Client: The target is a STAS domain-containing protein from Phycisphaerae.

Target sequence: MQPDSTGQSMFVTPRVEGRCLTLRLRGPSINERESFIITTEAAKSIEAADDVCAFLVLDMQEISFISSMGIGMLLDLRKRATARKMKIVLANVGDQLNTLLSIVKLEKLLSVCNSERDLKRALR

Starting minibinder: MSDALEVLSEEDIEEIKYIMRIFVRLAKYQKSNNSSDKDKGVELQLTVNVDAGVRIIKRLLKPLAPNEDDVIALKELFLRLYPEEVQ

Folding the sequences together gives this model.
Amino acid sequence: MQPDSTGQSMFVTPRVEGRCLTLRLRGPSINERESFIITTEAAKSIEAADDVCAFLVLDMQEISFISSMGIGMLLDLRKRATARKMKIVLANVGDQLNTLLSIVKLEKLLSVCNSERDLKRALR
Amino acid sequence: MSDALEVLSEEDIEEIKYIMRIFVRLAKYQKSNNSSDKDKGVELQLTVNVDAGVRIIKRLLKPLAPNEDDVIALKELFLRLYPEEVQ
Repeated sequence: MQPDSTGQSMFVTPRVEGRCLTLRLRGPSINERESFIITTEAAKSIEAADDVCAFLVLDMQEISFISSMGIGMLLDLRKRATARKMKIVLANVGDQLNTLLSIVKLEKLLSVCNSERDLKRALR
Repeated sequence: MSDALEVLSEEDIEEIKYIMRIFVRLAKYQKSNNSSDKDKGVELQLTVNVDAGVRIIKRLLKPLAPNEDDVIALKELFLRLYPEEVQ
């Protein structure tokens, strides 16, 4: 089996639809090792994105735990998206993780959308 | 660039301060989830997370190639803003 030149991996599954680059982060946990690998793989997709892409969507549906290094990963991906003039959005965030993001007030830096209606409104 | 902090805009500096606050809040949250500590005061064990916050900010500044003095300045700034974490 030949490696796929699109950069698909066990940690990040990219998908492009219209103006959105969606990256599904494979779970269940994002600790130090996962944070490094996800950042490396996501950077390839972000740098390769077509200039019409205006949104980076992180699909968090598989993620049930994130460490402080994982929070750092989210901030790193936000910086990379901003450099490409893309707005970062977190989608399908579970209840526990959503509570953590609210407590640390990370949602002021990253949009969180937990329904298709919220996502469609954020992406228009 | 020998002093990455000196090339940062005021907006970048405020963002760094906000990120530092995120890690302070994370440390307080982790402390309050420890059932052995019933006090939810602001003097929780934030010292454990100072190094994590500095490592994250250093990574975010990586394109600016911060030197050892920049890292020390970031650590001093973090401790000055949140003196309860010095211990």

Consultant: All structures and binding outcomes here are computed, and none has been checked by experiment.

Client: What does R25W do in the binder's second helix?

Consultant: It is expected to reduce affinity. A flexible, positive side chain becomes a bulky aromatic one, but neither the starting design nor the mutant docks convincingly, so contacts cannot explain the difference.

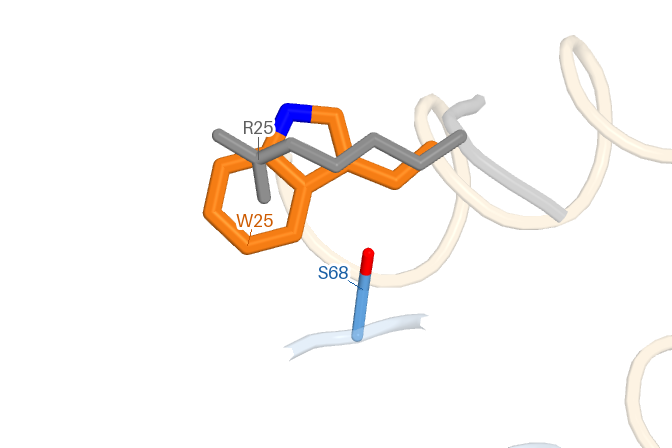
R25W near target Ser68, with the old binder overlaid on the new pose, the old side chain gray, the new one orange and target residues blue. In every panel, a dashed line is a polar contact in that particular model; only those that persist from model to model count as bonds in the text.

Client: And I22Y, in the same helix?

Consultant: Predicted binding is reduced. Tyrosine is larger and more polar than isoleucine, though without a reliable pose I cannot say which property matters.

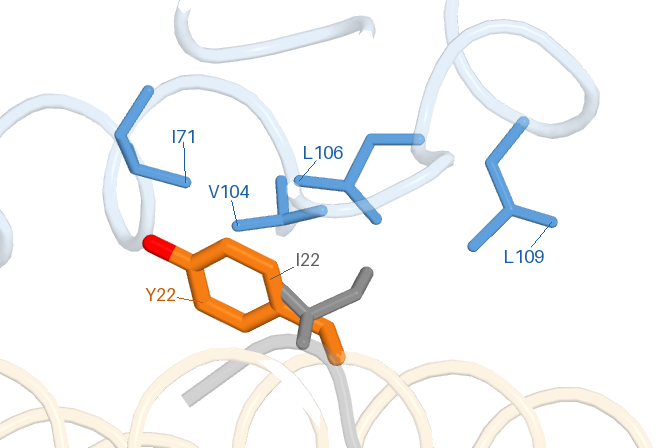
I22Y with target Ile71, Val104, Leu106 and Leu109.

Client: What about reversing a charge with R25E?

Consultant: That is computed to be unfavorable. The binder's placement remains uncertain, and Arg25 stays.

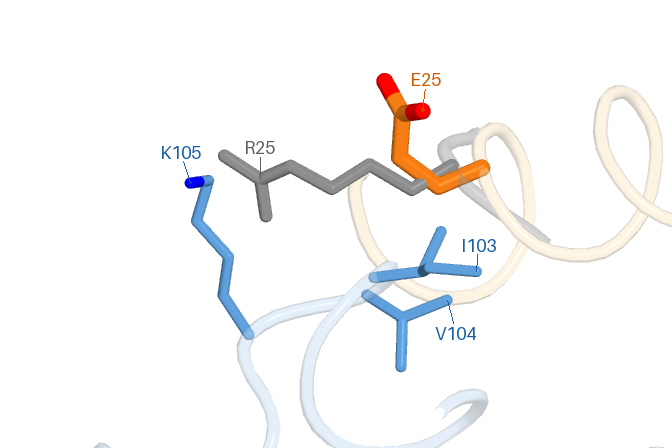
R25E with target Ile103, Val104 and Lys105.

Client: How does Y29F, further along that helix, fare?

Consultant: It is predicted to be tolerated, with essentially no change. Removing the hydroxyl leaves the docking unresolved, and the mutation is not adopted.

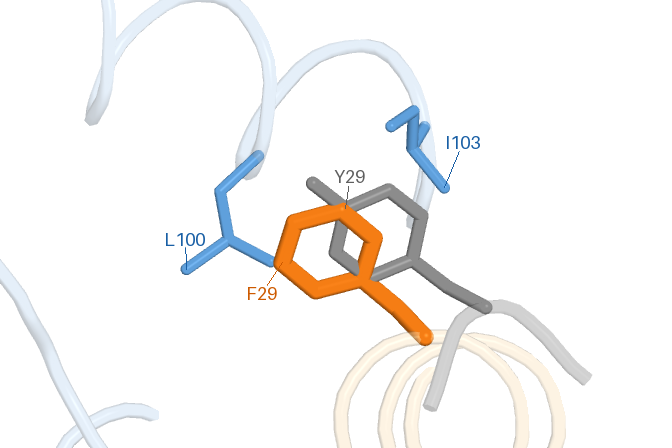
Y29F with target Leu100 and Ile103.

Client: What about E15I, early in the second helix?

Consultant: It gives a predicted loss. An acid becomes hydrophobic, with no trustworthy interface to show why that matters.

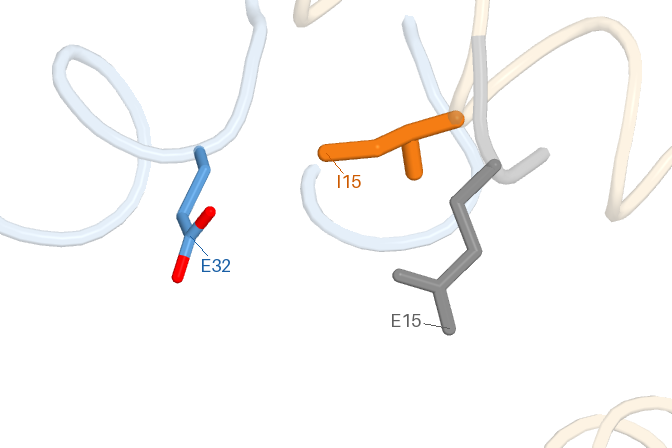
E15I near target Glu32, with the old binder overlaid on the new pose.

Client: And L26P, in the middle of that helix?

Consultant: It is predicted to be damaging. Proline lacks the backbone hydrogen that helical bonding needs, so it may distort the helix, though no dependable pose confirms this. The starting sequence remains the working design.

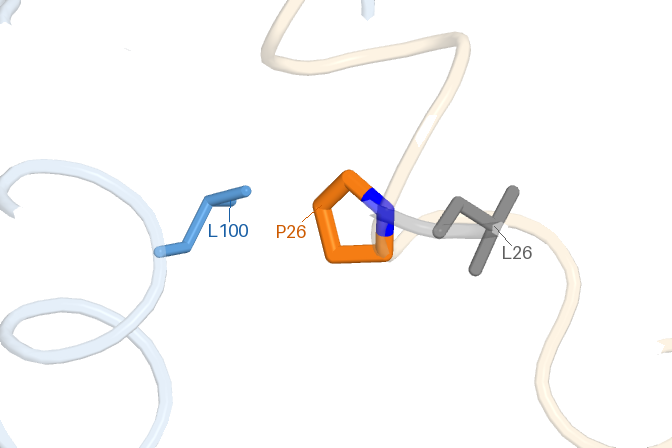
L26P near target Leu100, with the old binder overlaid on the new pose.

Client: What does I56T do in the third helix?

Consultant: It is expected to enhance affinity greatly. The binder now has a well-defined pose, with Thr56 against target Gly72 and Leu75. Glycine has no side chain, so a neighboring helix can approach closely, and the smaller threonine may fit where isoleucine is too bulky. This becomes the working design.

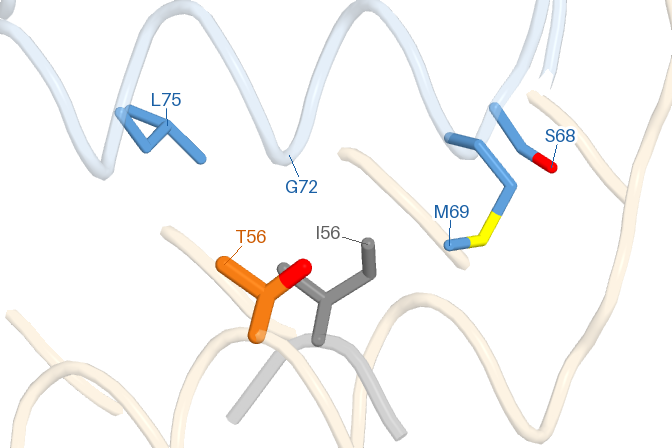
I56T with target Ser68, Met69, Gly72 and Leu75.

Client: What happens with Y18D in the second helix, plus A52S and R55E in the third?

Consultant: Predicted binding is reduced. Binder Tyr18 rests on target Lys105, Lys108 and Leu109 and hydrogen-bonds to the Lys105 backbone; aspartate trades all that for a salt bridge to Lys108. Binder Ser52 adds a hydrogen bond to target Ser68, while Glu55 gives up the arginine's salt bridge to target Glu32 and its packing on Met69. The new polar contacts apparently fail to compensate, but no single mutation can be blamed.

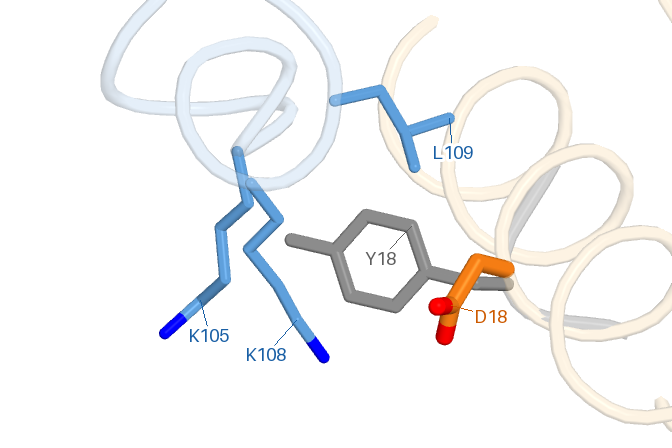
Y18D with target Lys105, Lys108 and Leu109.

Client: What does E15I do now that Thr56 is present?

Consultant: The predicted loss is large. In the working design, Glu15 forms a salt bridge with target Arg78. Isoleucine cannot, and the pose becomes uncertain, suggesting that this charge pair helps position the binder.

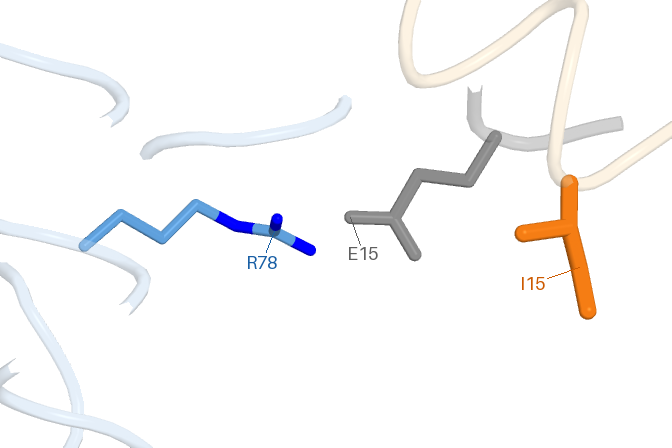
E15I near target Arg78, with the mutant overlaid on the earlier pose.

Client: And Y18I alone?

Consultant: It is computed to be unfavorable. Isoleucine keeps the contact with target Leu109 but loses Lys108 and Lys105, including the backbone hydrogen bond. Other contacts shift too: binder Ile22 moves from target Leu106 to Leu75, and binder Arg25 loses its hydrogen bond to the Val104 backbone. Tyrosine probably suits this spot because its ring can lie along lysine side chains while its hydroxyl reaches the backbone.

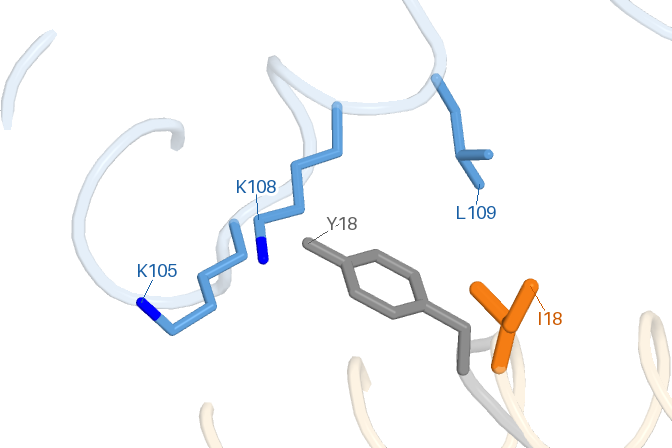
Y18I with target Lys105, Lys108 and Leu109.

Client: How about A52V, in the third helix?

Consultant: Expect reduced affinity from that one. Valine adds target Met69 to alanine's contact with Ser68, but binder Arg55 loses Met69 and Thr56 leaves Gly72. The branched side chain may hold the helices apart where they need to sit close. Ala52 stays.

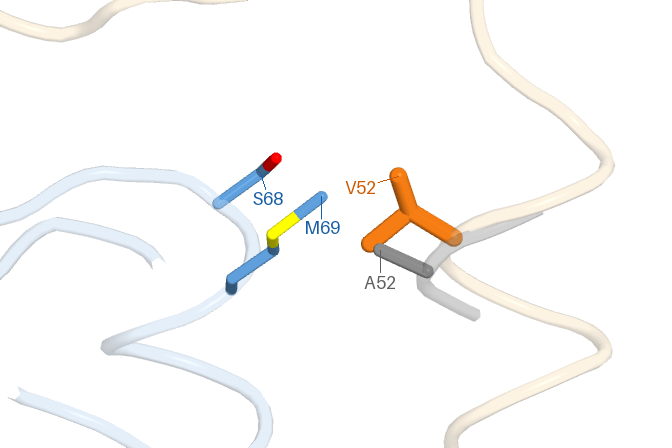
A52V with target Ser68 and Met69.

Client: What does L26M do?

Consultant: Predicted binding is greatly improved. Methionine retains leucine's packing against target Ser68, Leu100 and Val104 and also reaches Ser67. That small addition hardly explains so large a change; perhaps the flexible, unbranched chain fits this partly hydrophobic surface better. Met26 joins Thr56 in the working design.

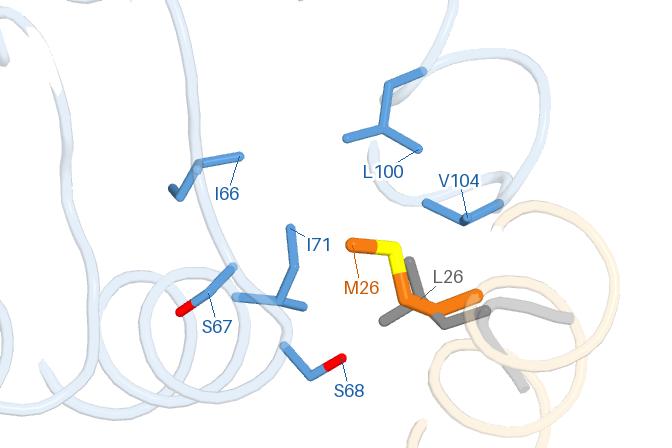
L26M with target Ile66, Ser67, Ser68, Ile71, Leu100 and Val104.

Client: And I22F together with T56M and P63R, both in the third helix?

Consultant: The combination is predicted to be severely damaging, and the pose is no longer reliable. In the working design, Ile22 sits against target Val104 and Leu106, Thr56 meets Gly72 and Leu75, and Pro63 makes no lasting contact. Larger side chains at 22 and 56 could crowd the interface, but their effects cannot be separated from each other or from P63R.

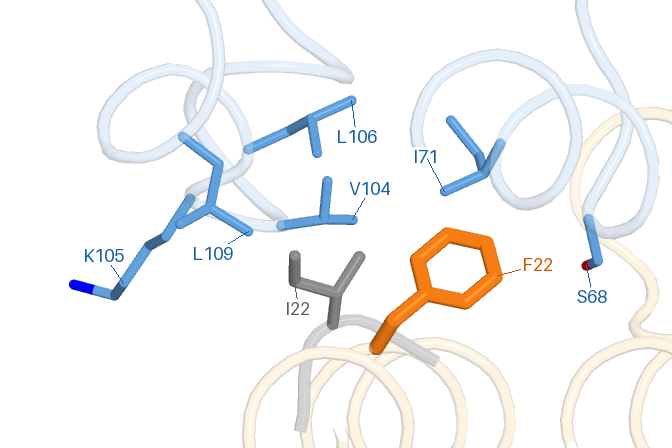
I22F near target Ile71, Val104, Leu106 and Leu109, with the mutant overlaid on the earlier pose.

Client: What about Y18H, F23V and T56I?

Consultant: Together they are expected to reduce affinity sharply, leaving no convincing pose. Histidine may not reproduce Tyr18's contacts around target Lys105. Valine is much smaller than Phe23, which covers target Ser68, Ile71 and Leu75 from the second helix. Isoleucine at 56 restores the starting residue and undoes a predicted gain. Any of these could contribute.

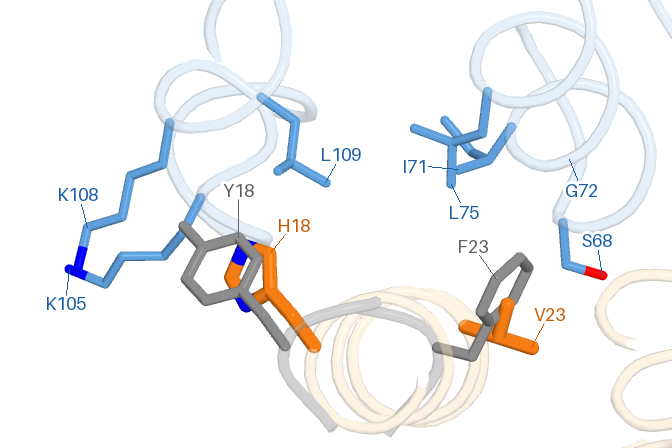
Y18H and F23V with target Ser68, Ile71, Leu75, Lys105, Lys108 and Leu109.

Client: How does L60N fare, in the third helix?

Consultant: It brings a large predicted loss. Leu60 lies against target Lys79 and hydrogen-bonds to it through the binder's backbone; with asparagine, the docking is unresolved. That backbone bond is possible for either residue, so the likelier cause is lost nonpolar packing along the lysine, or asparagine's weaker preference for helices.

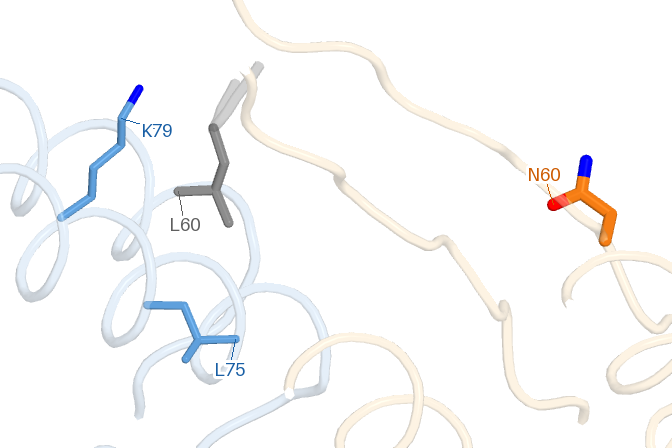
L60N near target Leu75 and Lys79, with the mutant overlaid on the earlier pose.

Client: What about Y29F and Q30R in the second helix, with R55G in the third?

Consultant: That set is computed to be favorable. Binder Phe29 keeps the tyrosine's hydrophobic contacts with target Leu100 and Ile103. Where Gln30 only grazes target Ser68, Arg30 lies against Phe65 and hydrogen-bonds to the Ile66 backbone. Gly55 forfeits the contacts with target Glu32 and Met69, while binder Arg59 gains packing on Asp76. Binder Tyr18 also loses its packing on Lys105, and Met26 leaves Ser67. Arg30's reach is a plausible source of the gain, but this mutant cannot assign credit. All three mutations enter the working design.

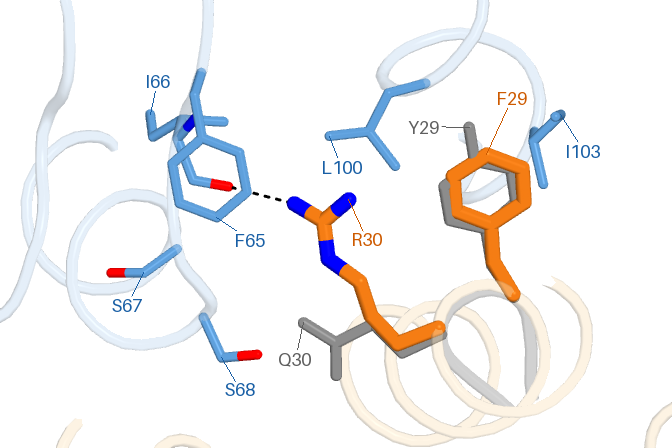
Y29F and Q30R with target Phe65, Ile66, Ser68, Leu100 and Ile103.

Client: And M26L with L60N and, also in the third helix, K62N?

Consultant: Predicted binding is greatly reduced, and the pose becomes uncertain. The mutant replaces Met26, which now touches target Ser68, Ile71, Leu100 and Val104, and Leu60, which meets Lys79. Lys62 has no persistent target contact. The earlier single mutations favor both methionine and leucine at these respective positions, so those replacements are the likely causes; the effect of K62N is unknown.

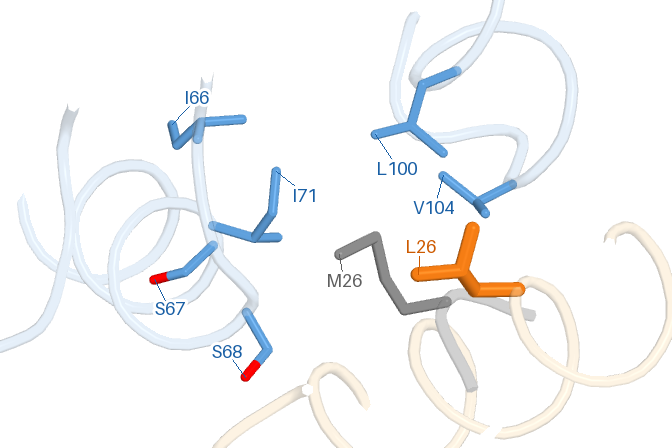
M26L with target Ile66, Ser67, Ser68, Ile71, Leu100 and Val104.

Client: What does R30K do?

Consultant: It is predicted to be highly damaging. Lysine keeps the positive charge but only brushes target Ser67 and Ser68, losing the Phe65 packing and the hydrogen bond to the Ile66 backbone. Charge alone seems insufficient: arginine's longer reach and flat, hydrogen-bonding guanidinium group probably suit this loop.

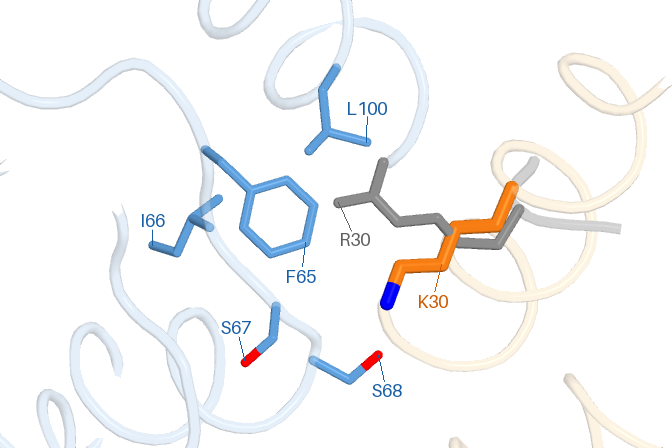
R30K with target Phe65, Ile66, Ser67, Ser68 and Leu100.

Client: Which design comes out best overall?

Consultant: The one carrying L26M, Y29F, Q30R, R55G and I56T. Its predicted binding is greatly improved over the start, and its modelled interface is well defined.

Final sequence: MSDALEVLSEEDIEEIKYIMRIFVRMAKFRKSNNSSDKDKGVELQLTVNVDAGVGTIKRLLKPLAPNEDDVIALKELFLRLYPEEVQ

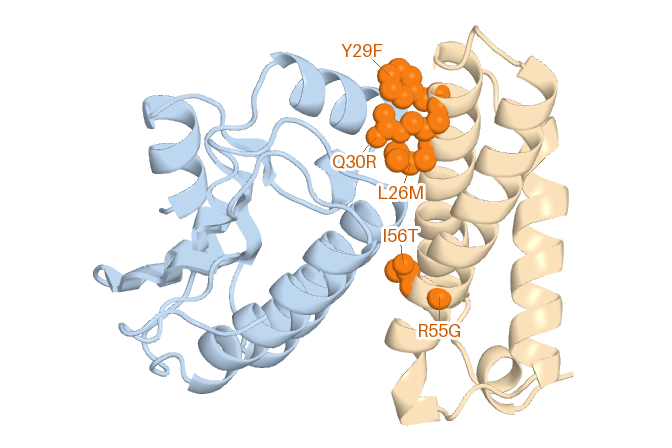
The final complex, with the target pale blue, the binder pale orange and side chains that differ from the start as orange spheres.

Client: So what does this target want from a binder?

Consultant: The predictions favor nonpolar side chains from the binder's second helix, Ile22, Phe23, Met26 and Phe29, covering the patch formed by target Ile71, Leu75, Leu100, Ile103, Val104 and Leu106. At position 26, flexible methionine is preferred to leucine.

Around that patch, they favor an acid at binder position 15 for target Arg78, and side chains that can both pack and hydrogen-bond to the target's backbone: Tyr18 to Lys105, Arg25 to Val104 and Arg30 to Ile66.

On the third helix, they favor small residues, Ala52 by target Ser68 and Thr56 by Gly72, with nonpolar Leu60 against Lys79. Binder Asn49 hydrogen-bonds to target Ser68 and Arg59 pairs with Asp76, though neither is tested by mutation. The salt bridge from binder position 55 appears dispensable.

The predictions argue against extra bulk at binder positions 52 and 56, aromatics at 22, proline at 26, asparagine at 60, and replacing Glu15, Tyr18 or Arg25. At position 30, they favor arginine over lysine, despite the shared charge.